# Mutating an antibody Fv against an XRE family transcriptional regulator

The target, an XRE family transcriptional regulator from Enterobacterales: MSSDYEKKLKEIRVSEGLTQAEFADITGVNIGTIKNYESGNREVGLSVVDRVIKSRDFEKYTIWLMTGKTNEAAGQISPSLSPDGQERTSPSQTSRKTGTRRG

The starting Fv: VH: EVQLVQSGAEVKKPGSSVKVSCKASGGTLSNYIVSWVRQAPGQGLEWMGGIMPGFGLTNYAQKFQGRVTITADESTSTAYMELSSLRSEDTAVYYCARDPIDLPEGDDPSWGQGTLVTVSS VL: NFMLTQPHSVSESPGKTVTISCTRSSGNIEHHYVYWYQQRPGSAPTTVIYRDSNRPSGVPDRFSGSIDSSSNSASLTISGLKTEDEADYYCQSLDNNDNDEVFGGGTKLTVL

Residues are numbered sequentially along each chain, not by an antibody scheme. Antibody residues carry the label VH or VL, and unlabelled residues belong to the target.

The site was mostly helical. The heavy chain's CDR-H2 covered a largely hydrophobic surface formed by Tyr5, Leu46, Val49 and Met66, while the light chain's loops met a charged stretch containing Asp50, Arg51, Lys54, Arg56 and Glu59. Each step below was compared with its parent, the best design up to that point. Binding was never measured, and all structures and outcomes here are computed predictions.

Step 1. VH D102F, in CDR-H3, was predicted to stabilize the complex greatly. The aspartate had only grazed Ile63, whereas the phenylalanine settled against Thr62, Ile63 and Met66. An aromatic ring can cover such a nonpolar patch without the cost of stripping water from a charge, which probably explains the gain. Elsewhere, VL Asp98 gained a hydrogen bond to the Asn30 backbone and VL Asn99 eased off Ser47. This variant became the parent.

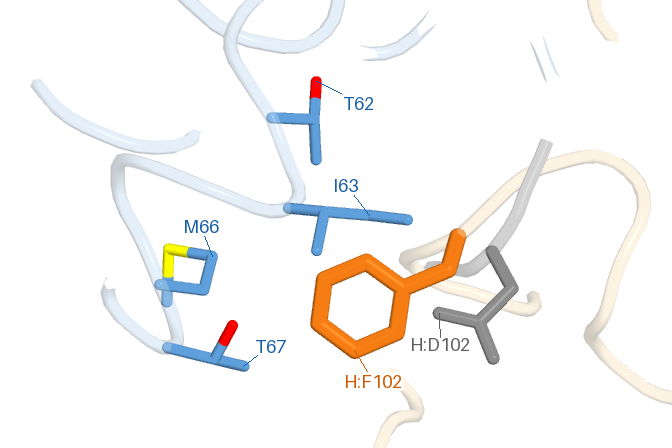
VH D102F, with the old side chain in gray, the new one in orange, and target Thr62, Ile63, Met66 and Thr67 in blue. Throughout, dashed lines are the polar contacts of just the one model drawn; only those that persist from model to model count as bonds in the text.

Step 2. VL Y33L, in CDR-L1, left predicted stability about the same. Leucine kept the backbone-to-backbone hydrogen bond with Lys54 and still lay against Lys54 and Arg56, but lost the tyrosine's contact with Glu59. Other light chain contacts came and went. The ring seemed dispensable as long as the main chain pairing and some packing survived. The parent was retained.

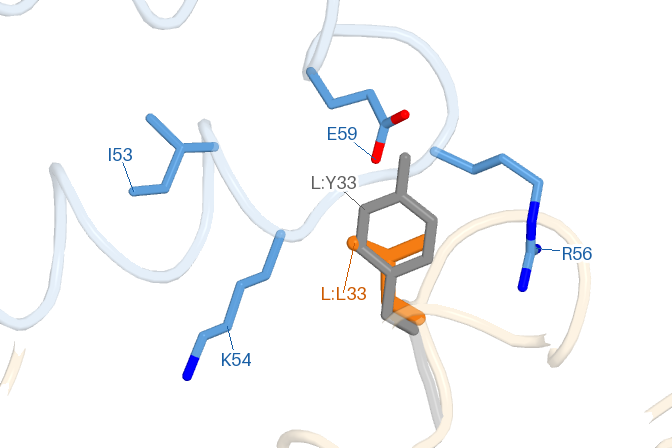
VL Y33L beside target Ile53, Lys54, Arg56 and Glu59.

Step 3. Together, VH F55V in CDR-H2 and VL N99D in CDR-L3 were predicted to destabilize the complex, and both were dropped. Valine still reached Met66, now joined by VH Met52, but offered less surface than phenylalanine. VL residue 99 made only glancing contact before and after, although aspartate added charge to an already acidic loop. Either mutation could have been responsible.

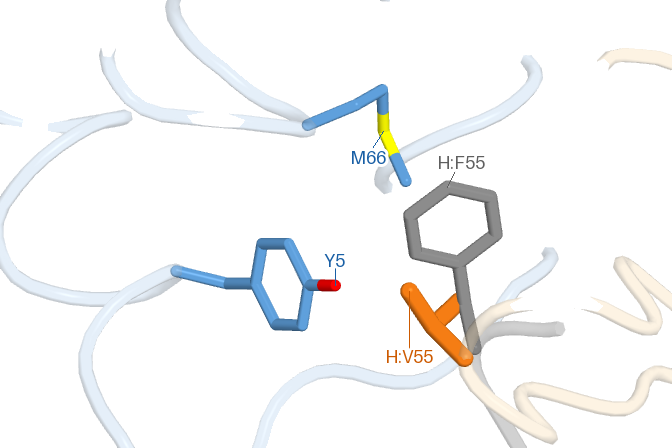
VH F55V with target Tyr5 and Met66.

Step 4. Pairing VH E105P in CDR-H3 with VL E101Y in CDR-L3 made little predicted difference, so the parent stood. VL Glu101 had formed a salt bridge with Lys54 while sitting near the like charge of Asp50. Tyrosine hydrogen-bonded to both, and VH Asp99 took up a salt bridge with Lys54. The proline, meanwhile, gave up a hydrogen bond to Asn71. Gains and losses may have cancelled.

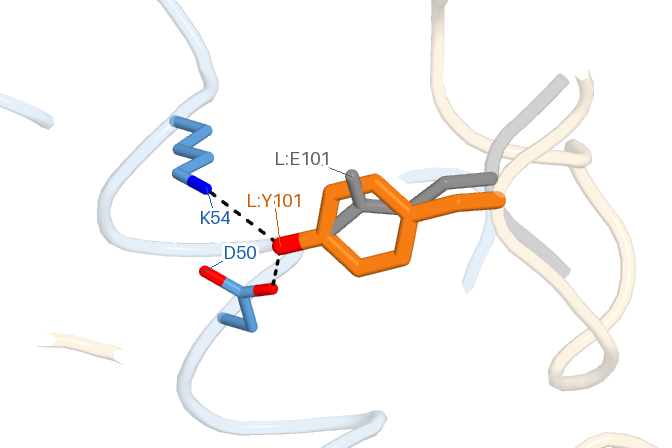
VL E101Y next to target Asp50 and Lys54.

Step 5. VL E30G in CDR-L1 and VL D95G in CDR-L3 were jointly predicted to stabilize the complex, and both were carried forward. Each position hydrogen-bonded through its backbone, the first to Arg56 and the second to Arg51, and the glycines preserved those bonds. The contacts therefore did not explain the gain. Extra backbone freedom or less crowding of negative charge may have helped, but this step could not divide the credit.

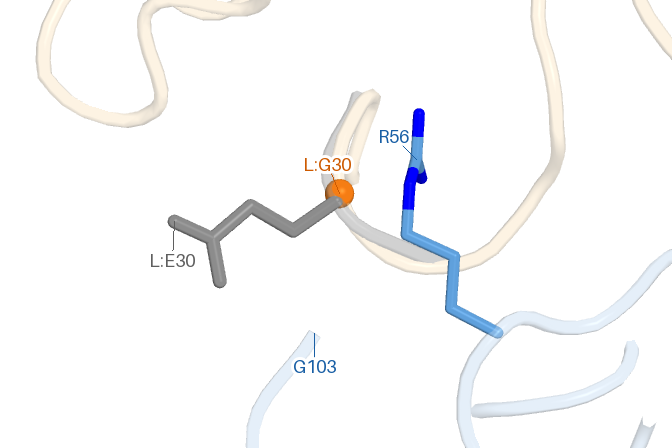
VL E30G with target Arg56 and Gly103.

Step 6. Restoring the aspartate with VL G95D was predicted to destabilize the complex. The backbone bond to target Arg51 persisted, but a salt bridge between the antibody's own VL Arg51 and target Glu59 disappeared. Because VL Gly30 stayed in place, this comparison showed that VL Gly95 mattered in its own right, perhaps by letting CDR-L3 take a more comfortable shape. The glycine stayed.

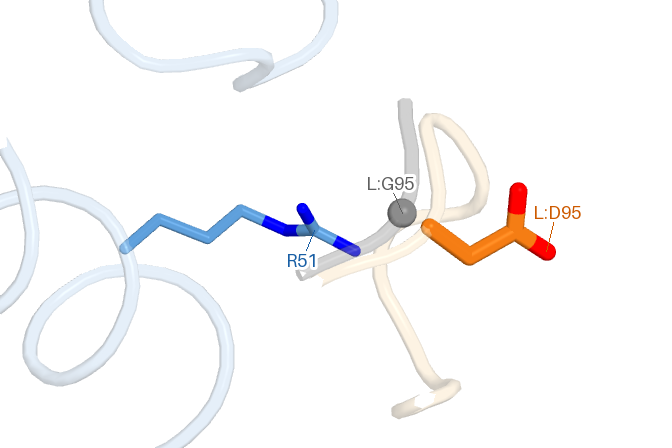
VL G95D beside target Arg51.

Step 7. With VH M52I, in CDR-H2, the prediction was a less stable complex, and methionine was kept. Isoleucine held the contact with Leu46 and added one with Met66, so the contacts alone gave no reason for the loss. Its branched, stiffer side chain may have fitted this surface less well than flexible methionine.

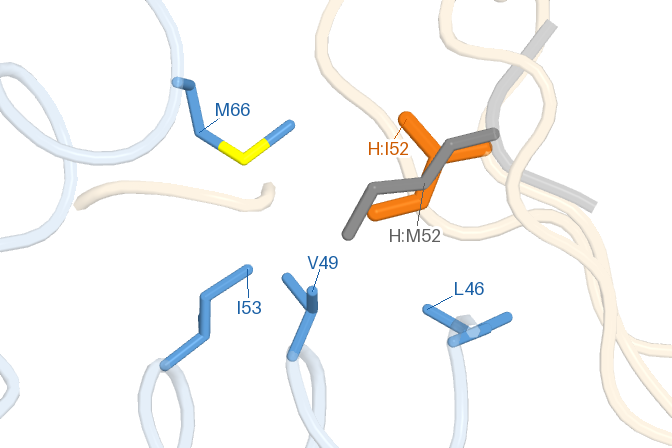
VH M52I among target Leu46, Val49, Ile53 and Met66.

Step 8. VH T58V, also in CDR-H2, was predicted to destabilize the complex and was discarded. The threonine's backbone had hydrogen-bonded to the backbone of Leu46, but valine merely brushed that residue. The two side chains are nearly the same shape, so the hydroxyl may have helped hold the main chain in position for that bond.

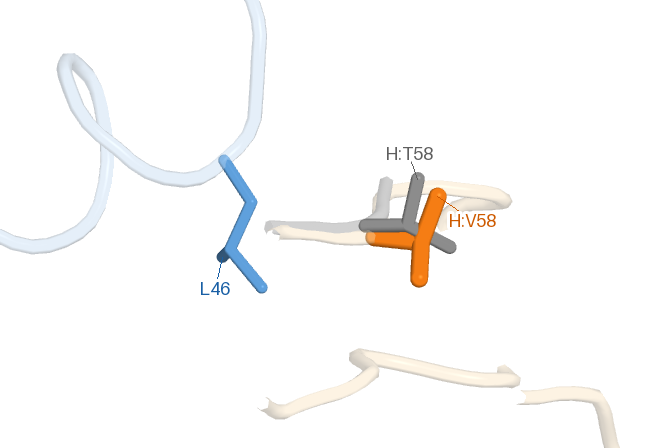
VH T58V next to target Leu46.

Step 9. VH I101N, in CDR-H3, brought a large predicted destabilization and was rejected. Isoleucine had made only light contact with Ile53, Thr62 and Met66, and asparagine made no lasting contact. In addition, VH Phe102 lost its hold on Ile63, and the salt bridge from VL Arg51 to Glu59 broke, although VH Asp99 gained one with Lys54. The isoleucine probably supported the loop beside the hydrophobic patch, a poor setting for a polar amide.

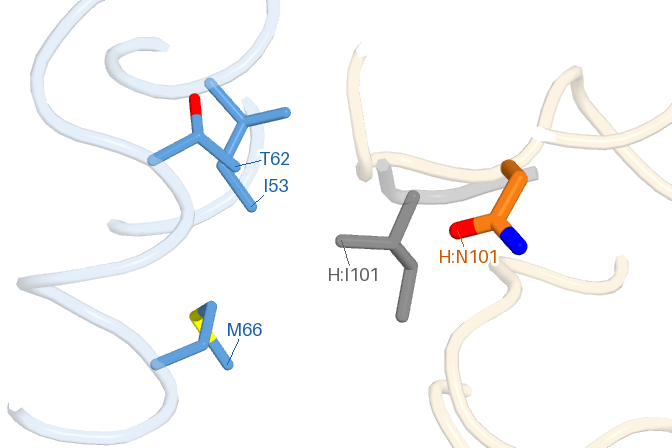
VH I101N with target Ile53, Thr62 and Met66.

Step 10. VH F102P was predicted to destabilize the complex, so phenylalanine remained. Close packing against Thr62, Ile63 and Met66 gave way to faint contacts with Ile53, Glu59, Thr62 and Gln76. VH Leu103 picked up Ile63, while VL Arg51 lost its salt bridge. Like the original aspartate, proline presumably lacked the broad nonpolar surface needed to cover the patch.

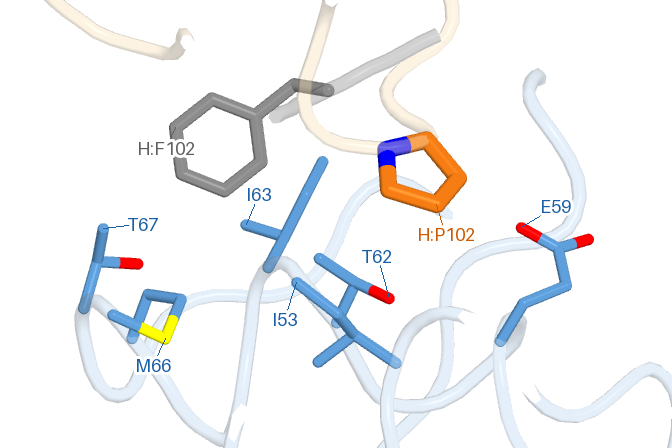
VH F102P facing target Ile53, Glu59, Thr62, Ile63, Met66 and Thr67.

Step 11. VL L94R, in CDR-L3, was predicted to destabilize the complex severely and was not kept. Like leucine, arginine lay along Arg51 and Lys54, and it even formed a salt bridge with Asp50. However, it put a positive charge close to Arg51, and VL His32 lost its hydrogen bond to the Thr27 backbone. Repulsion and the cost of burying a charge likely outweighed the new pairing.

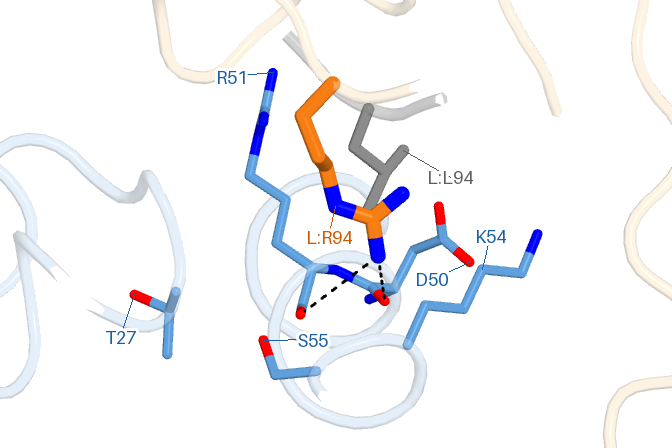
VL L94R amid target Thr27, Asp50, Arg51, Lys54 and Ser55.

Step 12. Combining VH I33P in CDR-H1 with VL R51K in CDR-L2 made the modelled complex far less stable, and neither was kept. Lysine preserved the salt bridge with Glu59. Proline lost the isoleucine's marginal contacts with Asp50 and Lys54, while VH Leu57 came away from Gly45 and Val49 and VL His32 lost its bond to Thr27. Proline may have distorted the neighbouring loops, but the mutations were not tested separately.

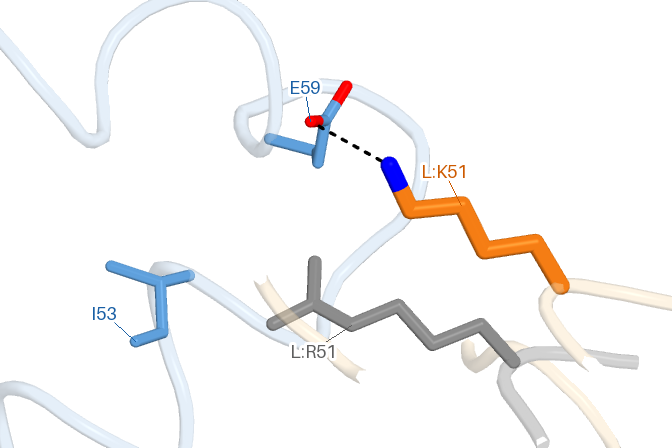
VL R51K with target Ile53 and Glu59.

Step 13. VL L94Y was predicted to be roughly neutral, leaving the parent in place. Tyrosine kept the contacts with Arg51 and Lys54 and both touched and hydrogen-bonded to Asp50, while VH Asp99 gained a salt bridge with Lys54. These additions brought no clear benefit. Still, the position had room for a large residue, suggesting that arginine's problem had been charge more than size.

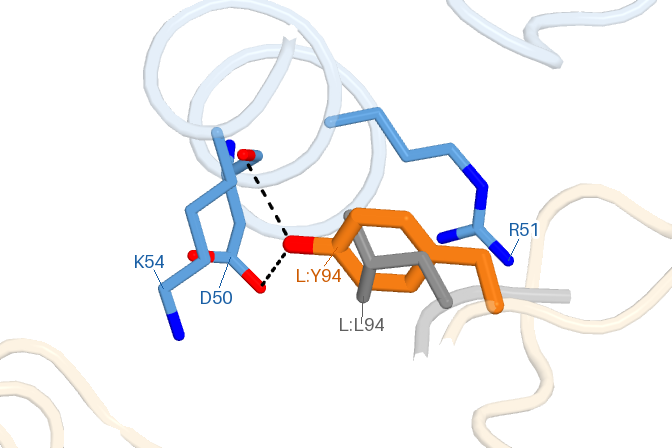
VL L94Y beside target Asp50, Arg51 and Lys54.

Step 14. VL H32L, in CDR-L1, was predicted to stabilize the complex and became part of the parent. Histidine had made hydrogen bonds with Thr27, Arg51 and Arg56 and rested against Thr27 and Ser55. Leucine gave up those bonds and nestled among Thr27, Arg51 and Ser55. Even polar residues present carbon surfaces, and a snug fit against them was apparently worth more than bonds that compete with water.

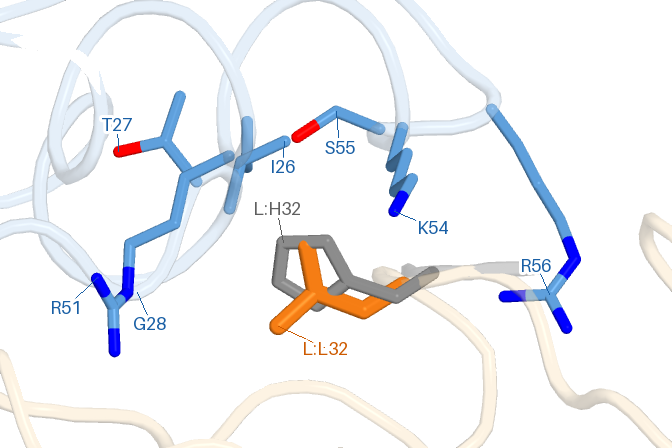
VL H32L with nearby target residues, including Thr27, Arg51, Ser55 and Arg56.

Step 15. After VH L103N, in CDR-H3, predicted stability was essentially unchanged, and the mutation was not adopted. Leucine had only skimmed Glu59 and Gln76, and asparagine had no persistent partner. Unlike VH Ile101, this lightly engaged residue could be made polar, probably because it did little to support the interface.

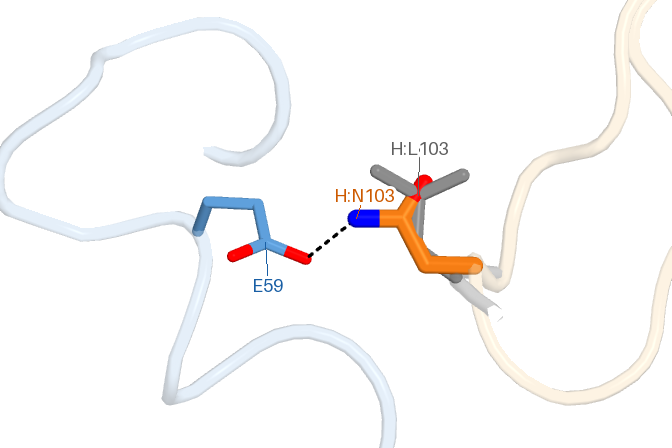
VH L103N near target Glu59.

Step 16. VH L57H in CDR-H2, made alongside VL N99D, was predicted to destabilize the complex, and the pair was dropped. Leucine had spanned Tyr5, Gly45, Leu46 and Val49, whereas the more polar histidine retained only Leu46. VH Met52 gained contact with Asp50, and VL residue 99 kept its backbone bond to Arg51. Lost hydrophobic packing was a plausible cause, but VL N99D, also present in step 3, could not be ruled out.

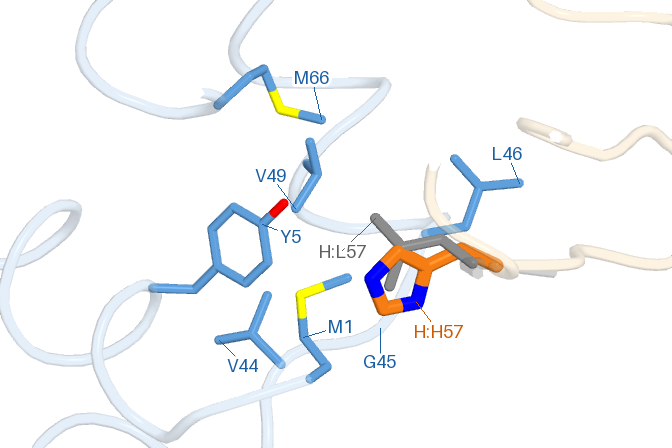
VH L57H with nearby target residues, including Tyr5, Gly45, Leu46 and Val49.

Step 17. VL R51Q in CDR-L2 plus VL D98W in CDR-L3 lowered the predicted stability of the complex, so the parent was kept. In that parent VL Arg51 made only slight target contact, as did its replacement. VL Asp98 had hydrogen-bonded with Gly28, Asn30 and Thr33 and lain against Val29. Tryptophan went to Ser47 and Arg51 instead, and VL Asn97 lost its backbone pairing with Gly28. This rearrangement may explain the loss, though neither mutation was isolated.

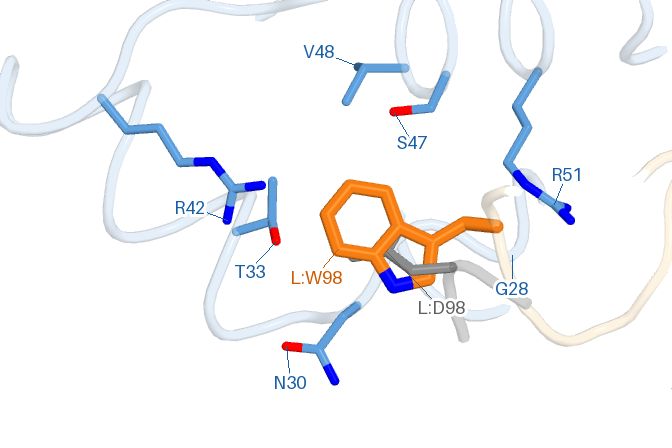
VL D98W with nearby target residues, including Gly28, Asn30, Thr33, Ser47 and Arg51.

The best design overall came from step 14 and carried VH D102F with VL E30G, H32L and D95G. Its interface was modelled with confidence, and its complex was predicted to be far more stable than the starting one.

Its sequence: VH: EVQLVQSGAEVKKPGSSVKVSCKASGGTLSNYIVSWVRQAPGQGLEWMGGIMPGFGLTNYAQKFQGRVTITADESTSTAYMELSSLRSEDTAVYYCARDPIFLPEGDDPSWGQGTLVTVSS VL: NFMLTQPHSVSESPGKTVTISCTRSSGNIGHLYVYWYQQRPGSAPTTVIYRDSNRPSGVPDRFSGSIDSSSNSASLTISGLKTEDEADYYCQSLGNNDNDEVFGGGTKLTVL

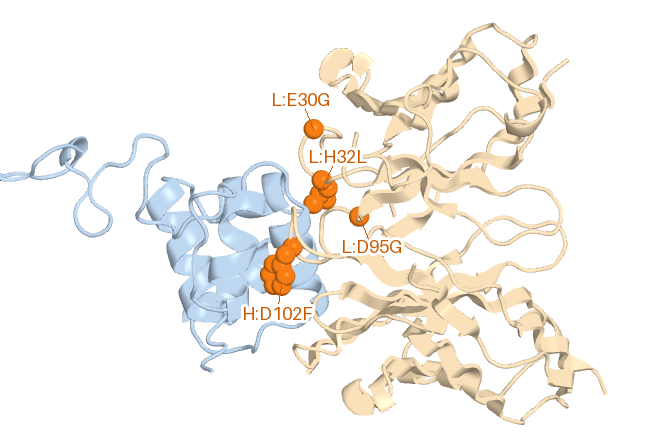
The whole final complex, with the target in pale blue, the Fv in pale orange and side chains that differ from the start as orange spheres.

On the target's hydrophobic surface, the predictions favored a large nonpolar side chain at VH 102, where phenylalanine covered Thr62, Ile63 and Met66, with VH Ile101 beside it. They also favored leaving CDR-H2 intact, with methionine at VH 52 and threonine at VH 58 near Leu46. VH Phe55 and VH Leu57 completed this surface, although the evidence for them came from paired mutations.

Along the charged stretch, the predictions favored uncharged side chains and backbone hydrogen bonds: leucine at VL 32, leucine or tyrosine at VL 33 and VL 94, and glycine at VL 95. The best design also had acidic residues with specific partners, VL Asp52 with Arg56 and VL Asp98 with Asn30 and Thr33. The changes to avoid were a positive charge at VL 94, a polar residue at VH 101, aspartate or proline at VH 102 and, less certainly, proline at VH 33 or tryptophan at VL 98. Against this target, well-fitted nonpolar packing generally did more for predicted stability than an extra hydrogen bond or salt bridge.